# A nanobody against a helix and strand edge of a SPOR domain

A tryptophan stands out from a helix of this SPOR domain-containing protein, with a strand edge to one side and a patch of basic residues to the other. A nanobody was varied against this site, one mutant at a time. All structures here were modeled, so every effect on binding is a prediction and none a measurement.

Target: MPAATKVAAENTKTKPAAKNAKTKLADADEPKSKGKKKKNPKATYAIQVGAFKDKSLASDWVKKMQSRFGEHLTDSTTQIAKNDNGWYRTRFATLTKEQAAAACKSISAKHLDCMVIKPEA

Starting nanobody: QVQLQESGGGLVQAGGSLRLSCAVSGSGIRIALVDWYRQAPGKQRELVASLLGRDITDYADSVKGRFTITRDNAKNTVYLQMNSLKPEDTAVYYCHAIVVFLNPQLEFDKYWGQGTQVTVSS

A model of the two together, with the target as the first chain:
Amino acid sequence: MPAATKVAAENTKTKPAAKNAKTKLADADEPKSKGKKKKNPKATYAIQVGAFKDKSLASDWVKKMQSRFGEHLTDSTTQIAKNDNGWYRTRFATLTKEQAAAACKSISAKHLDCMVIKPEA
Amino acid sequence: QVQLQESGGGLVQAGGSLRLSCAVSGSGIRIALVDWYRQAPGKQRELVASLLGRDITDYADSVKGRFTITRDNAKNTVYLQMNSLKPEDTAVYYCHAIVVFLNPQLEFDKYWGQGTQVTVSS
Repeated sequence: MPAATKVAAENTKTKPAAKNAKTKLADADEPKSKGKKKKNPKATYAIQVGAFKDKSLASDWVKKMQSRFGEHLTDSTTQIAKNDNGWYRTRFATLTKEQAAAACKSISAKHLDCMVIKPEA
Repeated sequence: QVQLQESGGGLVQAGGSLRLSCAVSGSGIRIALVDWYRQAPGKQRELVASLLGRDITDYADSVKGRFTITRDNAKNTVYLQMNSLKPEDTAVYYCHAIVVFLNPQLEFDKYWGQGTQVTVSS
């Protein structure tokens, strides 16, 4: 059991809170993505910035990443999707290879974790 | 197992200083975010200072210029330097950390400390 706090302001259980974008796995997005834009056929990459047991923590993390690194994420599609082990993978999809690399470079320069997700073969 | 331990609280005269520590124990981890919260008697808990990653900081207006959050990665410890303390700073201070496990899945989890009392007398 991890170290517990005596402050009961936040439960460790997840609650869905944020709108989601599509993923190729466990996509939980509502029927819309954010506003429609002209598709870029090279925008097949994503970045993963975390995986969380708590969906509301994943949503909060998305907001932090957008707030601090938004210039790299403007055209991205947010994806919060639960995997088979119960973790919410937190990704920004609809990026070109170059956009994904630039985003991860910027995030990693701040000693935060980021990995480029290649399109499936 | 990951654990957080706060220390450095105590009684101090107004105008004085304290440094709080939040030591994060565990191997194969990195601290992604540390927040310091405080809760005074009869008040709601409030965010005081935040450190995201290496050096992205935010502070509550009430402490800006007086409090400084820093980290020592070699010790996995985050500090809150509190200068020019006022009686209004009296509260229990809590650290809250988001930690990433260094594995291919980038798994994150959150942890709270048990709190340390800071009392600032007139």

Both chains are numbered sequentially, without an antibody numbering scheme. Each mutant was compared with the parent sequence, the best design up to that point, and its replacements were kept only if it came out ahead.

## CDR3 along the strand edge

L106E was expected to hurt binding. The binder's Leu106 had lain against target Asp113, Cys114 and Met115 and formed a backbone hydrogen bond with Ala51. In a shifted pose, glutamate kept only the Asp113 contact, probably a poor trade of nonpolar packing for charge repulsion.

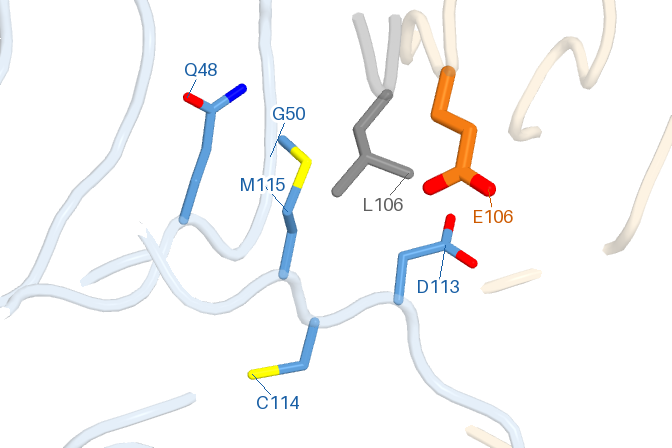
L106E near target Asp113, Cys114 and Met115, with the old side chain gray, the new one orange and target residues blue. Each close-up shows one of several predicted models, with close polar atoms joined by dashes; some don't hold up in repeat predictions, and the text doesn't count them.

K110D gave a better predicted binder and became the parent sequence. The binder's lysine had formed a salt bridge with target Asp54, whereas aspartate paired with target Lys6; both touched Leu57. Shedding a positive charge near the target's lysine-rich N-terminus may have been the benefit.

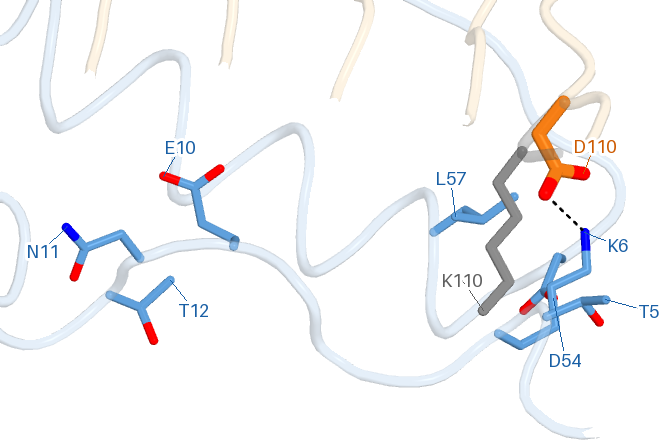
K110D with target Lys6, Asp54 and Leu57.

## The tryptophan and its flanks

L33S left predicted binding about the same. The binder's Leu33 had touched target Trp61 and Lys64, while serine reached only Trp61. A new salt bridge from binder Asp35 to Lys64 perhaps offset the lost packing.

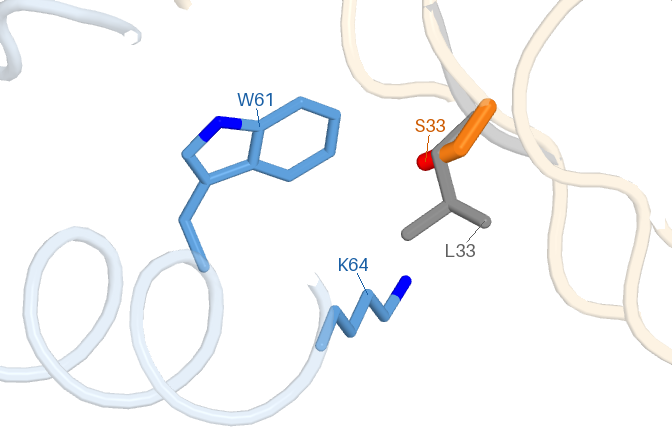
L33S beside target Trp61 and Lys64, with the old binder laid onto the new pose.

R54Y+D55G+F108M was likewise expected to make little difference, though the pose moved. Binder Tyr54 kept arginine's backbone hydrogen bond to target Lys110, but Gly55 gave up the salt bridge to that lysine. Like the phenylalanine before it, binder Met108 covered target Gly50, Phe52 and Trp61, suggesting that a flexible hydrophobe can fill this space.

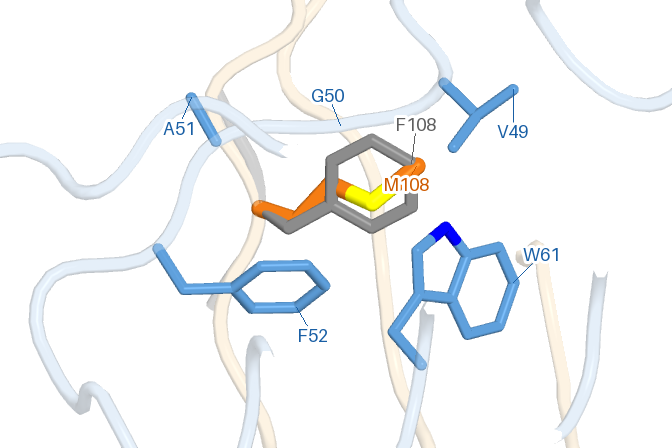
F108M against target Gly50, Phe52 and Trp61.

G53D+R54D+F108S was a far poorer predicted binder. In an altered pose, binder Asp53 gained a salt bridge to target Arg68, but Asp54 lost the backbone bond to target Lys110. Binder Ser108 still bonded to target Ala51 and touched Phe52, yet no longer reached Gly50 or Trp61. Either loss could have contributed.

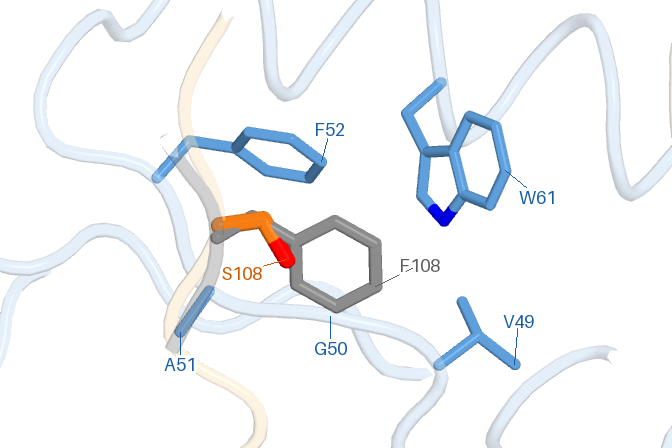
F108S with target Ala51, Phe52 and Trp61.

With L52K+G53E+L106I, predicted binding was much poorer. The model could not place this mutant reliably, so its contacts offered no explanation. The binder's Leu52 had sat among target Trp61, Lys64, Arg68 and Leu112, plausibly an awkward spot for another positive charge, but the three replacements could not be separated.

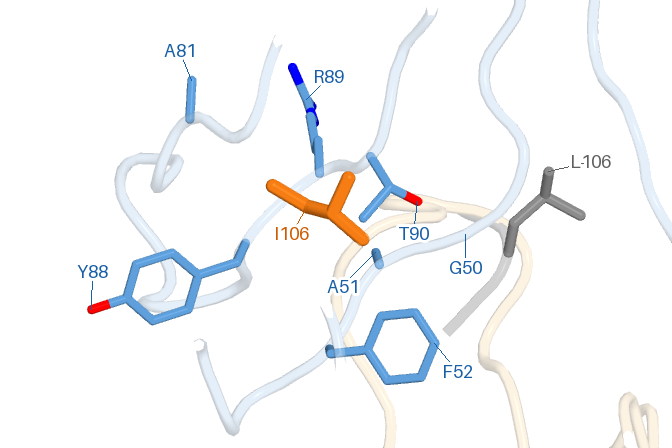
L106I near target Gly50, Ala51 and Phe52, with the mutant laid onto the parent's pose.

L33A was expected neither to help nor to hurt. The pose shifted, but as with serine, the Trp61 contact survived and binder Asp35 paired with target Lys64. A small side chain here seemed to make room for that salt bridge.

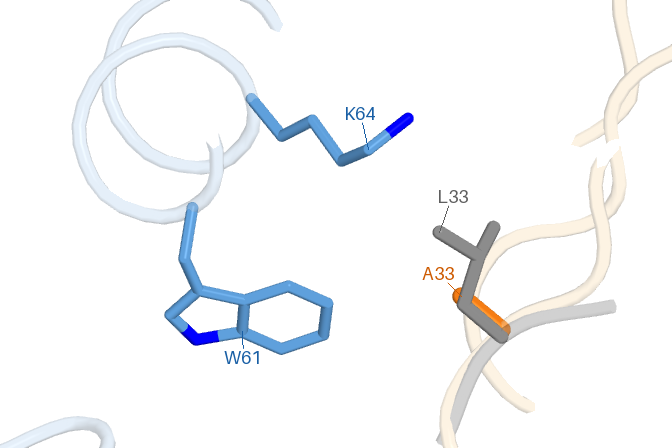
L33A beside target Trp61 and Lys64.

## The hydrophobic contacts and the CDR2 turn

On its own, L106I was about as good a predicted binder as the parent sequence. Despite some movement of the pose, isoleucine kept leucine's backbone bond to target Ala51 and its packing on Asp113, Cys114 and Met115. A hydrophobe of the same size apparently sufficed, which points to the CDR2 replacements as the trouble in the earlier mutant containing L106I.

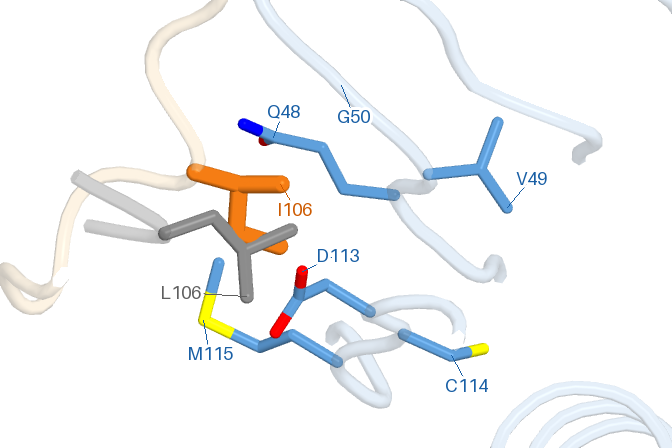
L106I with target Gly50, Asp113, Cys114 and Met115.

L52Y+E107Y+D110Q was expected to hurt badly. Binder Tyr52 still touched target Lys64 and Arg68 but lost leucine's contacts with Trp61 and Leu112, perhaps because the ring fit poorly. Binder Tyr107 stayed on target Trp87, and Gln110 lacked the salt bridge to target Lys6. No single replacement could be blamed.

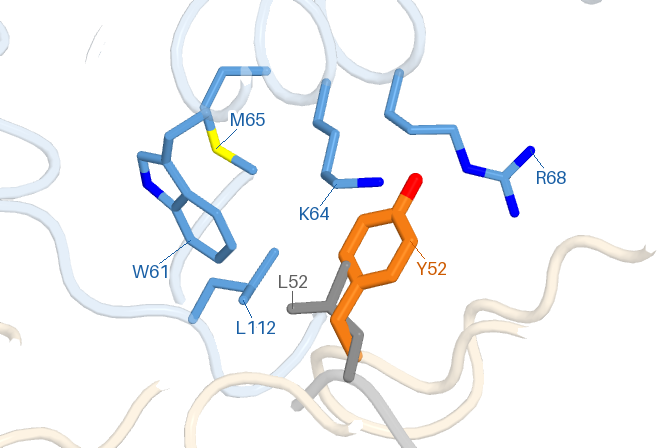
L52Y among target Trp61, Lys64, Arg68 and Leu112.

G53D alone made a much poorer predicted binder. The binder's glycine had only grazed target Lys110, His111 and Leu112. Aspartate pressed on all three, and neighboring binder Arg54 lost its hydrogen bonds to the backbone of target Ala109 and Lys110. The turn probably needs glycine's small size or backbone freedom, even beside a positive charge.

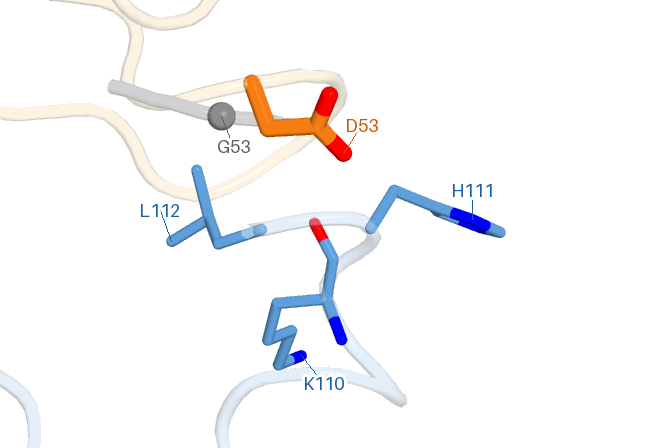
G53D against target Lys110, His111 and Leu112.

## Around the rim of the site

D110G had little predicted effect. The binder's glycine could not pair with target Lys6 and hardly reached Leu57, so the aspartate's salt bridge looked dispensable. The earlier gain from K110D may therefore have come mostly from removing the lysine.

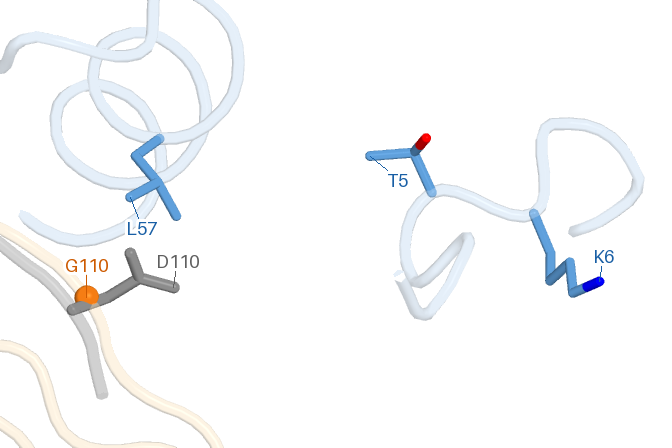
D110G with target Thr5, Lys6 and Leu57.

A32T+G53Y+L106G was expected to hurt severely. No dependable pose emerged, leaving no new contacts to read. The mutant enlarged binder Ala32 beside target Trp61, put a ring into the CDR2 turn and removed the leucine that had covered target Cys114 and Met115. Any of these could have mattered.

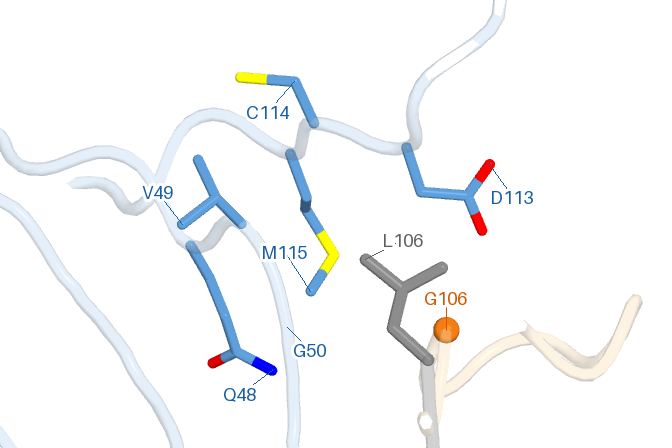
L106G near target Asp113, Cys114 and Met115.

G53S+H96L+I98N, too, was a far poorer predicted binder with an uncertain pose. In the parent sequence, binder His96 had no consistent target contact, and Ile98 only brushed target Phe52 and Trp61. Losing Gly53 was again a suspect, although the CDR3 replacements might have disturbed their own loop.

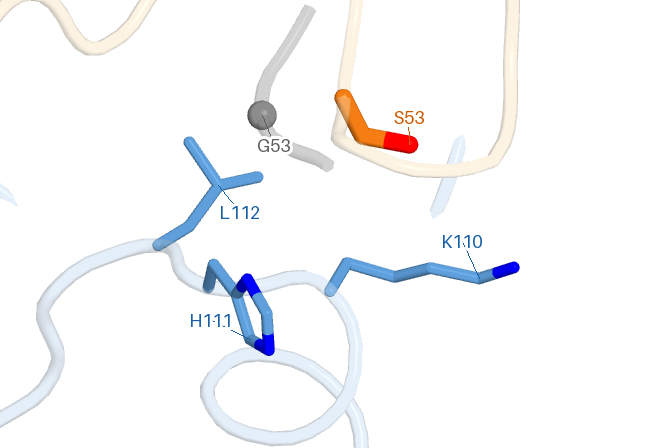
G53S near target Lys110, His111 and Leu112, with the mutant laid onto the parent's pose.

For R54L, predicted binding was essentially unchanged. The binder's leucine lost arginine's hydrogen bond to target Ala109, but also removed a positive charge from beside target Lys110. It kept the backbone bond to that lysine and the packing on His111, which may matter more than side-chain identity.

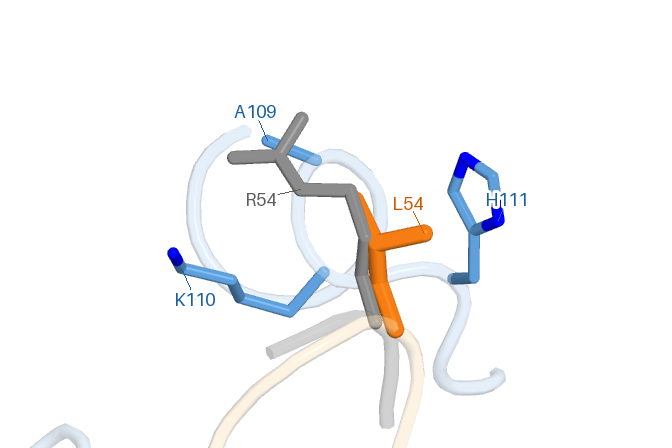
R54L with target Ala109, Lys110 and His111.

## From the helix face to the basic patch

A32S+L33S+F108M was expected to help, and it became the parent sequence. Both binder serines touched target Trp61, and Met108 took over most of phenylalanine's packing while keeping the backbone bond to target Ala51. Binder Asp35 paired with target Lys64, Ile98 settled on target Phe52, and Leu106 reached target Val49. L33S had been neutral alone and the other two were never tested singly, so the credit belongs to the combination.

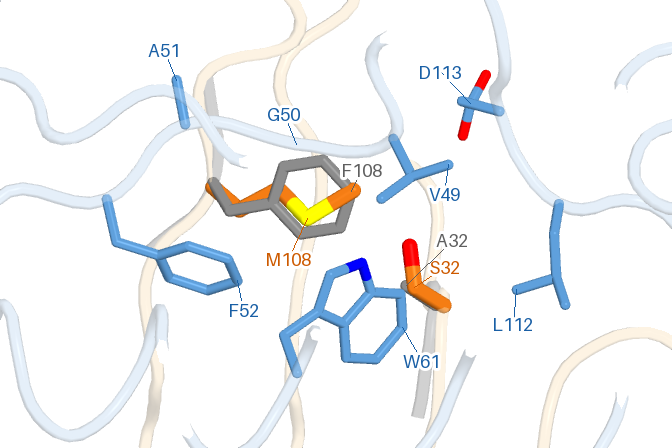
F108M and A32S with target Gly50, Phe52, Trp61 and Leu112.

R54S produced a comparable predicted binder. Serine lost the bond to target Ala109 but retained the main-chain bond to target Lys110 and added another to the same residue's backbone. Once more, the binder's arginine side chain seemed optional.

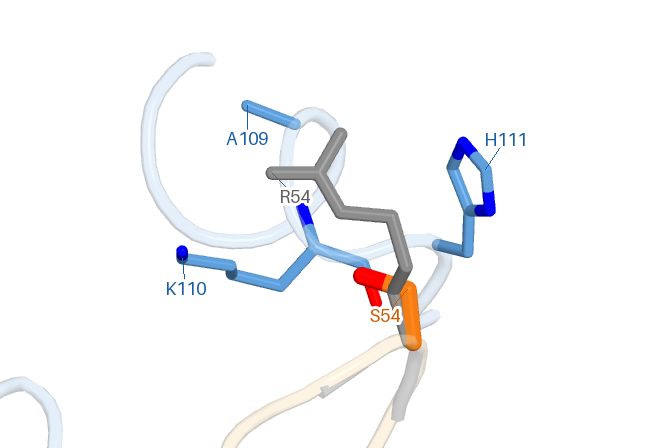
R54S beside target Ala109, Lys110 and His111.

D55E+V100I+L106T was expected to do substantial harm. Binder Glu55 preserved the salt bridge to target Lys110, and Ile100 still touched target Asp113. Binder Thr106, however, lost leucine's packing and its backbone bond to target Ala51. The pose moved, and binder Arg54 lost some contacts too. Threonine was the likeliest cause, though it was not tested alone.

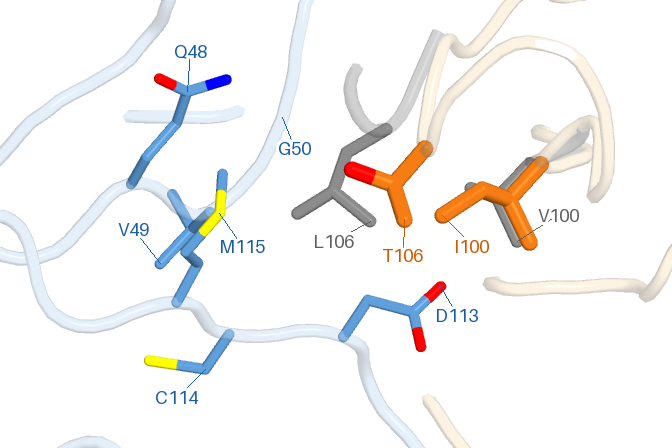
L106T and V100I with target Gly50, Asp113, Cys114 and Met115.

## The assembled interface

The best design carried A32S+L33S+F108M+K110D. It was a far better predicted binder than the starting nanobody, with a confidently modeled interface.

Final nanobody: QVQLQESGGGLVQAGGSLRLSCAVSGSGIRISSVDWYRQAPGKQRELVASLLGRDITDYADSVKGRFTITRDNAKNTVYLQMNSLKPEDTAVYYCHAIVVFLNPQLEMDDYWGQGTQVTVSS

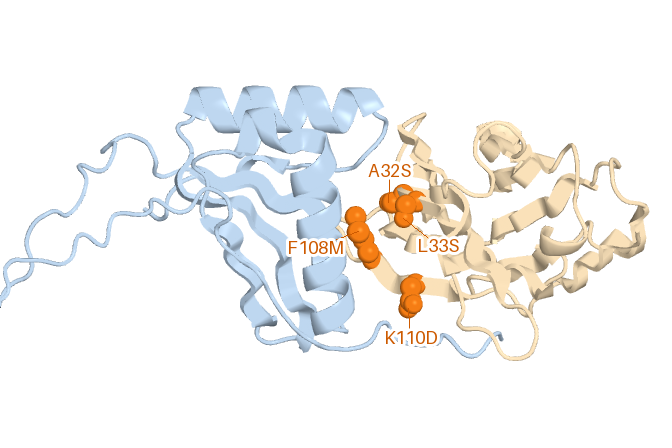
The final complex, with the target pale blue, the binder pale orange and side chains that differ from the start as orange spheres.

## What this target wants

The predictions favor a CDR3 that hydrogen-bonds to the backbone of target Ala51 through binder positions 106 and 108, with hydrophobic side chains at both. Leucine or isoleucine suited 106, over target Cys114 and Met115. Methionine or phenylalanine suited 108, against target Phe52 and Trp61.

Along the helix, they favor keeping binder Leu52, and the best design had serines at 32 and 33 beside target Trp61. Its Asp35, Asp55 and Asp58 met target Lys64, Lys110 and Arg68, respectively. Binder Gly53 is best retained, since every mutant that replaced it fared much worse, while position 54 accepted varied side chains as long as its backbone bond to target Lys110 survived.

The models argue against a side chain at binder position 53, an acid at 106 and lysine at 110, where aspartate and glycine did about equally well. Very small or polar residues at 106 and 108 also look risky, though serine, threonine and glycine appeared there only alongside other replacements.